# Nanobody substitutions against sulfur carrier protein ThiS

The target is sulfur carrier protein ThiS from Verrucomicrobiota.

Target sequence: MSDKIHITANGKPYVIAAQATLPEFLDTLGLAPERVVVERNREALTPAETLKATLANGDNLEIVRIVAGG

Starting nanobody, numbered sequentially along the chain: QVQLQESGGGLVQPGGSLRLSCAASGSIFSRYTFGWYRQAPGKQRELVAAISSKGYTLYADSVKGRFTISRDNAKNTVYLQMNSLKPEDTAVYYCTAQLRGSDVIYWGQGTQVTVSS

Predicted starting complex, target first:
């Protein structure tokens, strides 16, 4: 069984644990879900979706910090 | 705030190993996400590995299976074990620390890793 997946975030390829949640992934980048907007596979996620999403092999993420207040 | 000091860099032959250390001082170590970035001459700085405060890890695809990041909260130290080193791993390696959601990233001064025969 594979215990690793490959994803791309902001154009960079990464390897993370299989079944990693999006919040866990963001945490490794020092980001908080409430301070970013995430587009997964060209679909913008709502805040609720961001908190519960599980990443899959081949996922492509674009992550933008919410600029208001820094 | 956090002060970071890297060590363990040096010259190594292809296929060799090095272990980088990053000693952290200042604020509460256990709350930080730590990362290792590298920058080769003429290239952009890139994230190589990261470890969250809860121990989740991330690796750049280019180093998967060869590098291992770890943290020792008792020693306030982050490590990067680098195995099977290649000439393209030659770079200055920087340790970083960031609180979750903060836009402030603390950087060490860097340690040179050179992989050459």
């Amino acid at each position: 069984m594979s215990d690793k997946i490959h994803i791309t975030a902001n154009g960079k390829p990464y390897v993370i644990a299989a079944q990693a949640t999006l919040p866990e992934f963001l945490d490794t980048l020092g980001l908080a879900p409430e301070r970013v907007v995430v587009e997964r596979n060209r679909e913008a996620l709502t805040p609720a979706e961001t908190l519960k999403a599980t990443l899959a092999n081949g996922d492509n993420l674009e992550i933008v910090r919410i600029v208001a207040g820094g | 705030q956090v002060q970071l000091q890297e060590s363990g860099g040096g010259l190594v032959q292809p296929g060799g190993s090095l272990r980088l250390s990053c000693a952290a001082s200042g604020s509460i170590f256990s709350r930080y996400t730590f990362g290792w970035y590298r920058q080769a001459p003429g290239k952009q700085r890139e994230l190589v590995a990261a470890i969250s405060s809860k121990g989740y890890t991330l690796y750049a695809d280019s180093v998967k299976g060869r590098f291992t990041i770890s943290r020792d909260n008792a020693k306030n130290t982050v490590y990067l074990q680098m195995n099977s080193l290649k000439p393209e791993d030659t770079a200055v390696y920087y340790c970083t620390a960031q609180l979750r959601g903060s836009d402030v990233i603390y950087w060490g001064q860097g340690t040179q890793v050179t992989v050459s025969s």

All structures and binding outcomes here are computational predictions rather than measurements.

## CDR3 and its neighboring loops

If Y to G at position 59 and Q to F at position 98 are introduced into the binder, predicted binding weakens. In the parent, the best design so far, Y59 forms a backbone hydrogen bond with target V15, and Q98 rests against target G30. The mutant has no reliable modelled pose, and either glycine's flexibility or phenylalanine's bulk could be responsible.

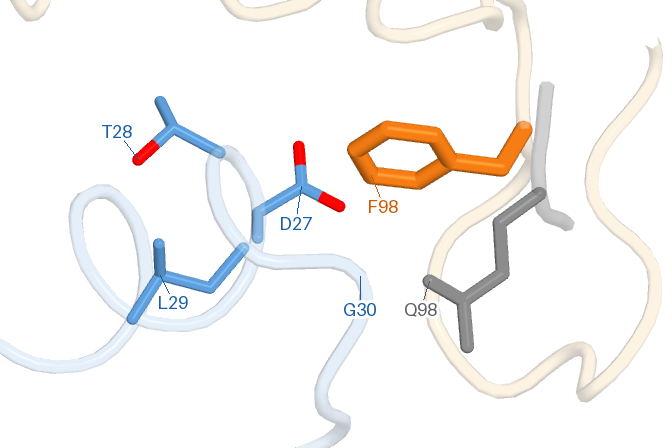
Q to F at position 98 near target D27 to G30, with the old side chain gray, the new one orange and target residues blue. The close-ups each come from a single predicted structure, whose polar contacts are dashed; a bond that most other predictions lack is treated as absent in the text.

Consider T to N at position 33 with R to N at position 100. The pair hurts predicted binding. T33 hydrogen-bonds to the backbone of target D27 and lies against T28, while R100 touches target A32 and forms a salt bridge with E34. Asparagine lacks both threonine's methyl group and arginine's charge, but with the mutant's placement uncertain, the effects cannot be separated.

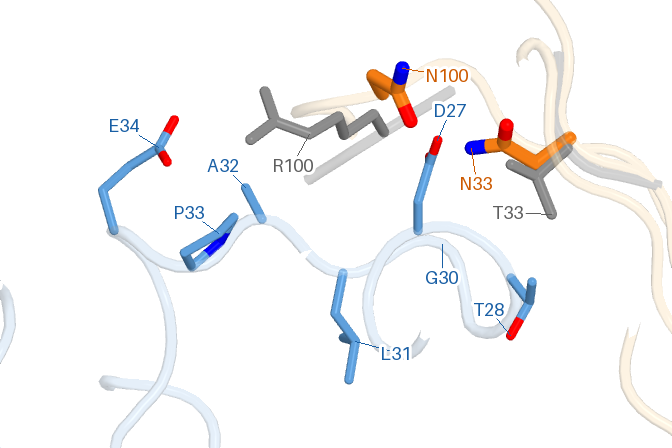
The asparagine substitutions at positions 33 and 100, overlaid on the parent's pose near target D27, T28 and E34.

The predicted consequence of R to G at position 100 with G to K at position 101 is weakened binding. The first removes the side chain that reaches target E34. The second adds a long one where the binder's backbone hydrogen-bonds to target G30. No dependable pose emerges, and the parent is retained.

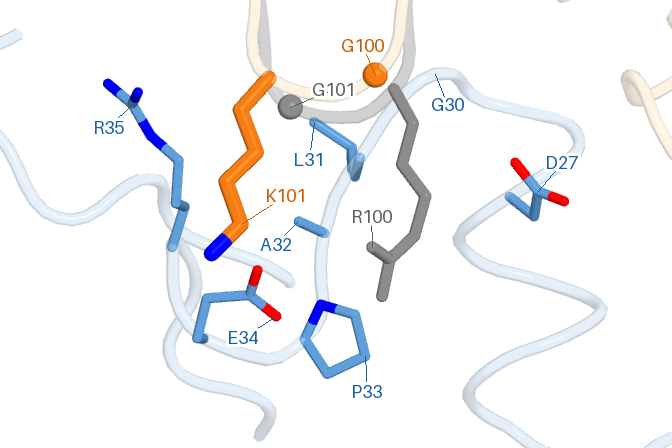
R to G at position 100 and G to K at position 101, overlaid on the parent's pose near target G30 to R35.

D to W at position 103 renders the binder less potent in the prediction. D103 only grazes target R65, so its contacts hardly explain why the mutant lacks a convincing pose. An acid may simply suit the neighborhood of an arginine better than a large neutral ring does.

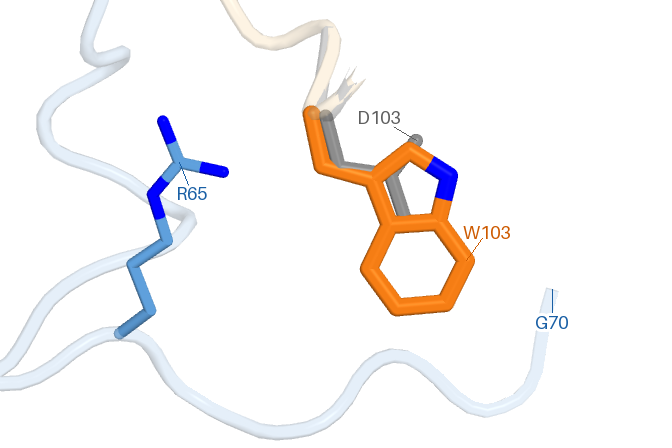
D to W at position 103, with target R65 and G70.

## CDR2 against the target's helix and strand

With Y to G at position 56 and L to I at position 58, binding is expected to weaken. Y56 lies against target E24 and hydrogen-bonds to it. L58 nestles among target Y14, I16, F25, T28 and L29, a largely hydrophobic patch between strand and helix. The mutant deletes one side chain and reshapes the other, and cannot be placed with confidence.

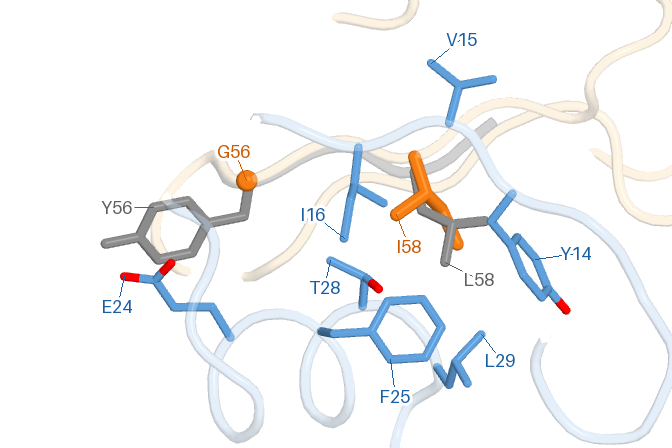
Y to G at position 56 and L to I at position 58, with target Y14, I16, E24, F25 and L29.

Take T to S at position 57 with G to S at position 101. This pair hurts predicted binding and leaves the pose unresolved. T57 just brushes target I16 and T28, whereas G101 bonds to the backbone of target G30. A side chain at 101 might disturb that close approach, although neither substitution is isolated.

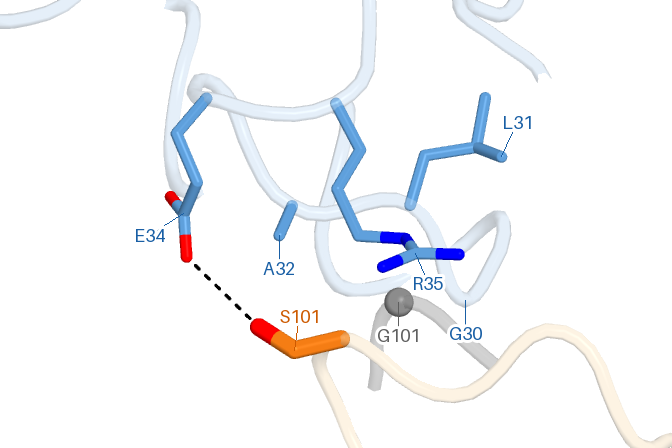
G to S at position 101, with target G30, A32 and R35.

The computed consequence of L to F at position 58 is weaker binding, with no trustworthy pose. Phenylalanine is still hydrophobic, but its rigid ring probably fits poorly in the space leucine occupies among target Y14, I16, F25 and L29.

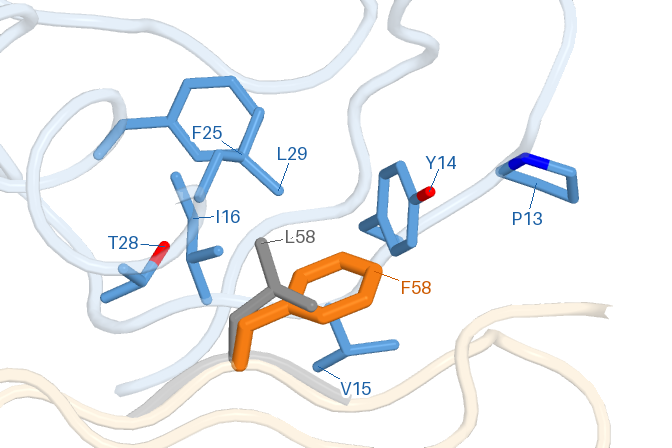
L to F at position 58, overlaid on the parent's pose near target Y14, I16, F25 and L29.

S to G at position 52 leaves the binder neither more nor less potent in the model. Serine sits against target D27 and T28, which glycine scarcely reaches. Meanwhile binder S53 gains backbone and side-chain hydrogen bonds to D27, perhaps offsetting the loss. The parent keeps S52.

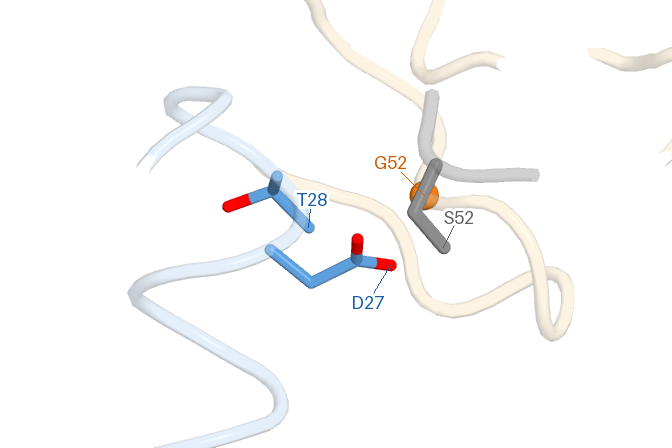
S to G at position 52, with target D27 and T28.

If S to R at position 52 and D to E at position 103 are introduced, predicted binding weakens and the pose becomes uncertain. Arginine could complement target D27, but may be too long for serine's place against the helix. Glutamate keeps the charge near target R65 while extending its reach. Either could be at fault.

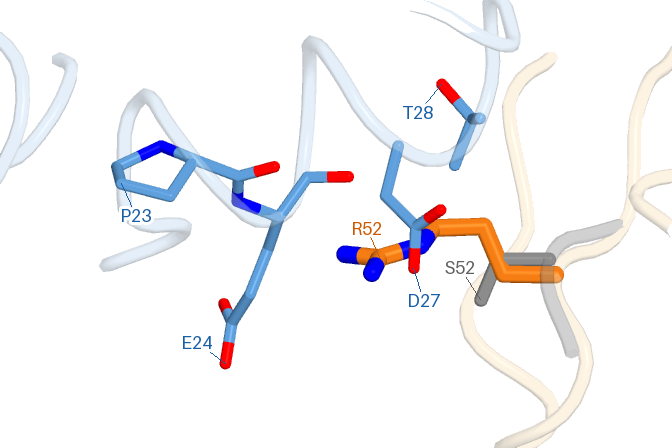
S to R at position 52, overlaid on the parent's pose near target E24, D27 and T28.

Now consider Y to D at position 56. It hurts predicted binding, and no clear pose is found. Tyrosine offers target E24 a hydrogen bond and a broad surface. Aspartate puts a negative charge beside that acid, so repulsion is a plausible cause.

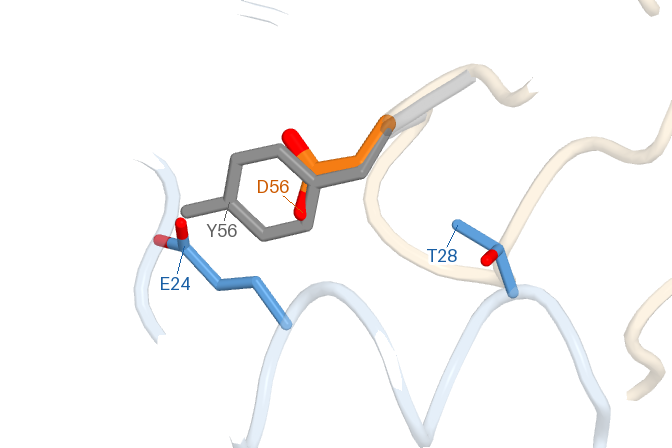
Y to D at position 56, overlaid on the parent's pose near target E24 and T28.

The predicted consequence of L to I at position 58, this time alone, is weakened binding without a reliable pose. Isoleucine matches leucine in size but branches closer to the backbone, suggesting that the patch around target I16 and F25 is selective for shape. This substitution could account for the earlier result with G56, leaving that glycine's effect unknown.

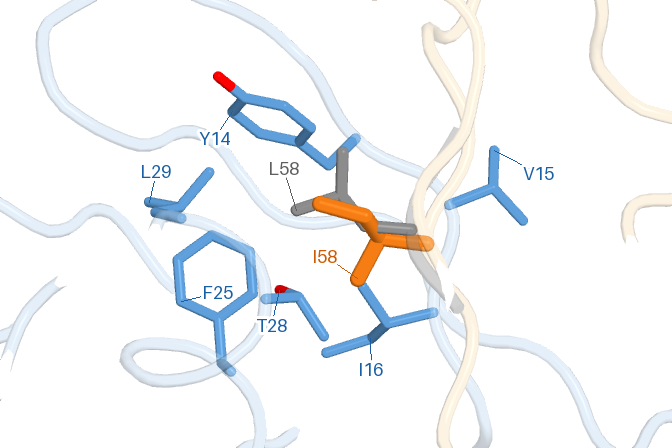
L to I at position 58, with target Y14, I16, F25, T28 and L29.

Y to Q at position 56 makes the binder about as potent as the parent in the prediction. Glutamine still rests on target E24 but loses the hydrogen bond, so neither that bond nor the ring appears essential. The substitution is not carried forward.

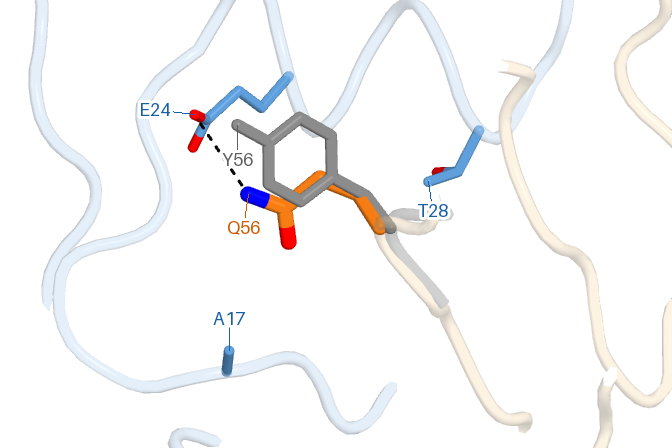
Y to Q at position 56, with target A17, E24 and T28.

If L to R at position 58 is introduced, binding is expected to weaken. The model cannot settle on a pose, plausibly because a charge is costly to bury among target Y14, I16, F25 and L29. Together with the phenylalanine and isoleucine mutants, this points to a need for both leucine's shape and its nonpolar character.

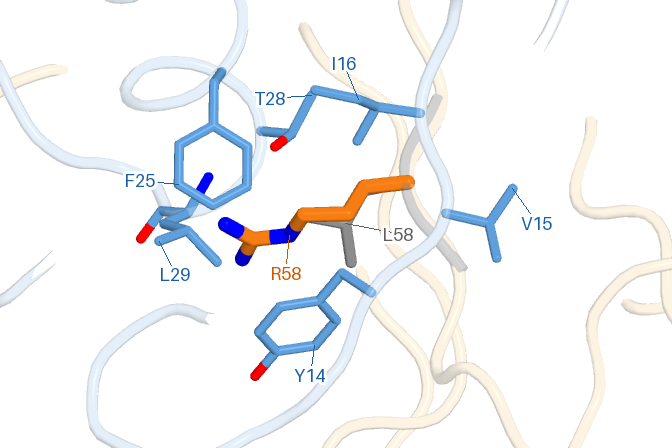
L to R at position 58, overlaid on the parent's pose near target Y14, I16, F25 and L29.

## Position 57 at the rim of the interface

Take T to R at position 57. It helps predicted binding, and the mutant becomes the parent. Arginine, like threonine, only skims target I16 and T28, so the contacts do not explain the gain.

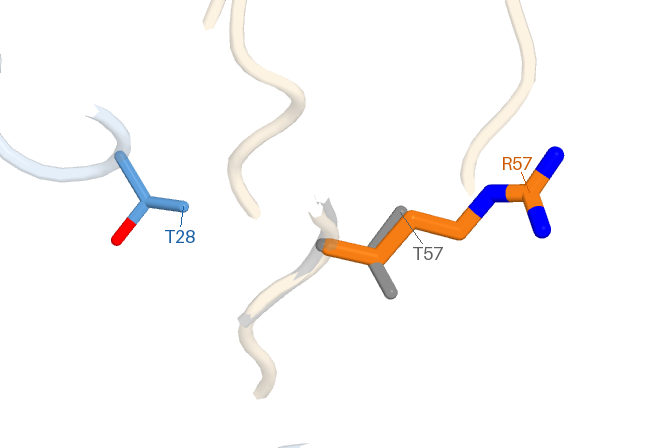
T to R at position 57, with target T28.

The predicted consequence of R to L at position 57 is strengthened binding, and L57 is carried forward. Leucine keeps the faint contacts with target I16 and T28 and adds an equally faint one with V15. Since both a charged and a nonpolar residue improve on threonine, the benefit may lie in how CDR2 is shaped rather than in any direct interaction.

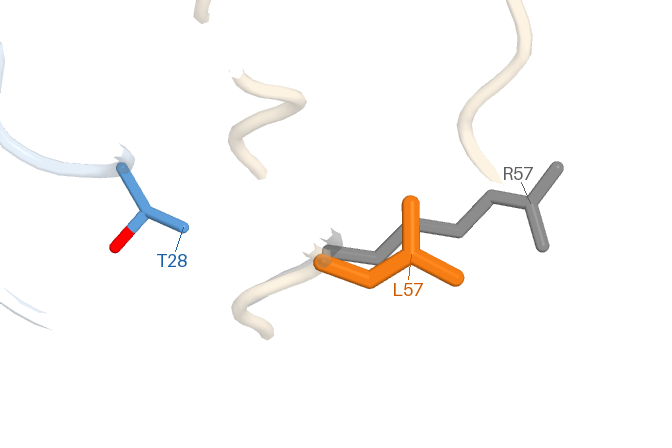
R to L at position 57, with target T28.

## CDR2 and CDR3 around target D27 and R35

Y to L at position 56 with R to T at position 100 renders the binder more potent in the model, and both enter the parent. L56 gives up the hydrogen bond to target E24 but now lies against I16 and T28 as well as E24. R100, which in the outgoing parent forms salt bridges with target D27 and E34, yields to a threonine that hydrogen-bonds to D27 and fits against D27, L31 and A32. Binder D61 loses its contact with target V15. Closer packing may outweigh these losses, but neither substitution can be credited alone.

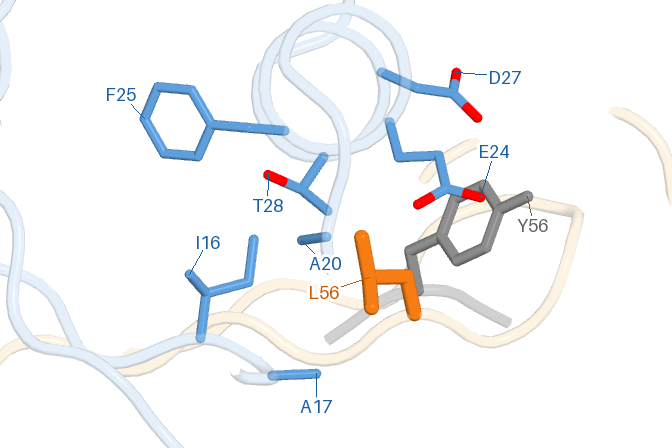
Y to L at position 56, with target I16, E24 and T28.

If D to W at position 103 is introduced into this parent, predicted binding weakens sharply. D103 now forms salt bridges with target R35 and R65, whereas tryptophan makes only glancing contact with them. Losing the charge pairing is the likely cause, in keeping with the earlier result for this substitution.

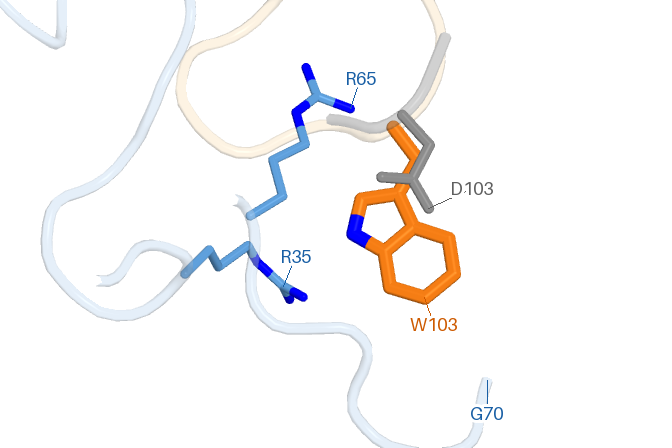
D to W at position 103, with target R35, R65 and G70.

Consider S to N at position 52 with Y to M at position 59. The pair helps predicted binding, and both are kept. N52 preserves serine's contacts with target D27 and T28 and adds a hydrogen bond to D27, an acid well suited to an amide donor. M59 retains the backbone bond to target V15, and binder T100 gains contact with target G30. The new hydrogen bond is a plausible contributor, though its share is unknown.

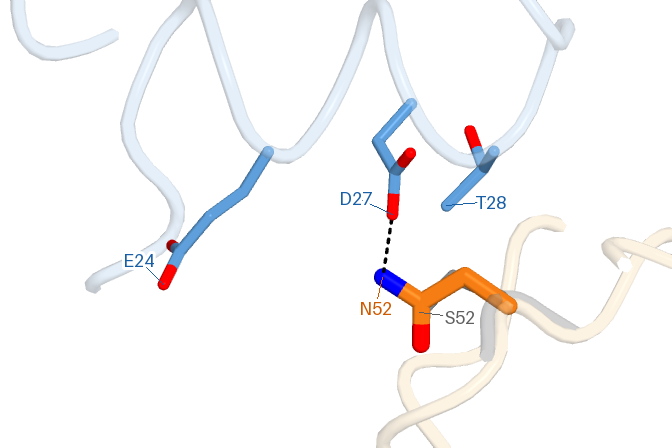
S to N at position 52, with target E24, D27 and T28.

The predicted consequence of G to A at position 101 with D to Y at position 103 is much weaker binding, so the parent stands. A101 keeps the backbone bond to target G30 but loses glycine's backbone bond to R35. Y103 trades the salt bridge with R35 for contact with target R65 and a hydrogen bond to the backbone of I66. Binder T100 also stops packing against target D27 and G30. Releasing R35 probably matters, but the two substitutions cannot be disentangled.

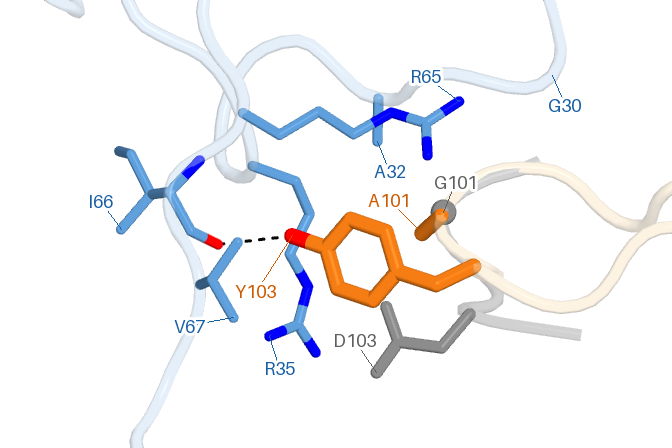
G to A at position 101 and D to Y at position 103, with target G30, R35, R65 and I66.

## The whole interface

The best design carries N52, L56, L57, M59 and T100. Its modelled interface is confident, and its predicted binding is far better than that of the starting nanobody.

Final sequence: QVQLQESGGGLVQPGGSLRLSCAASGSIFSRYTFGWYRQAPGKQRELVAAINSKGLLLMADSVKGRFTISRDNAKNTVYLQMNSLKPEDTAVYYCTAQLTGSDVIYWGQGTQVTVSS

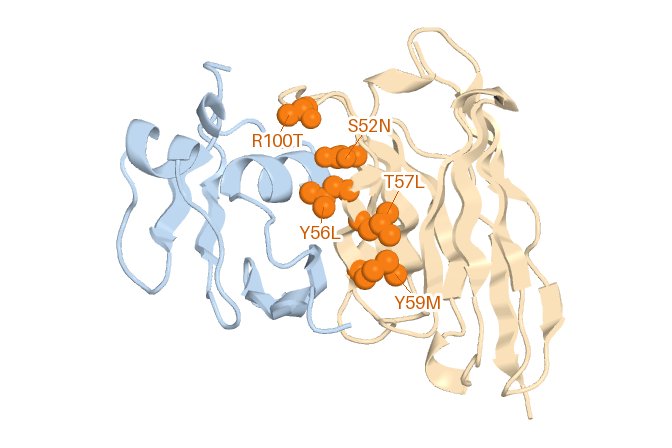
The final complex, with the target pale blue, the binder pale orange and side chains that differ from the start as orange spheres.

Against ThiS, the predictions favor leucine at binder position 58, seated among target Y14, I16, F25, T28 and L29. Beside it, they favor an uncharged side chain at 56 and leucine at 57. Along the target's strand, the backbones of binder 59 and 61 bond to V15 and P13, supported by binder L47 and K64. At the helix, compact polar residues, T33, N52 and T100, hydrogen-bond to target D27, although the last two appear only in paired substitutions. In CDR3, Q98 and G101 hold target G30, while G101 and the acidic D103 engage target R35.

The predictions argue against a ring, a charge or earlier branching at 58, an acid at 56 and a bulky aromatic at 103. Glycine is also the safer choice at 101, since every mutant replacing it is predicted to bind less well, though always alongside another substitution.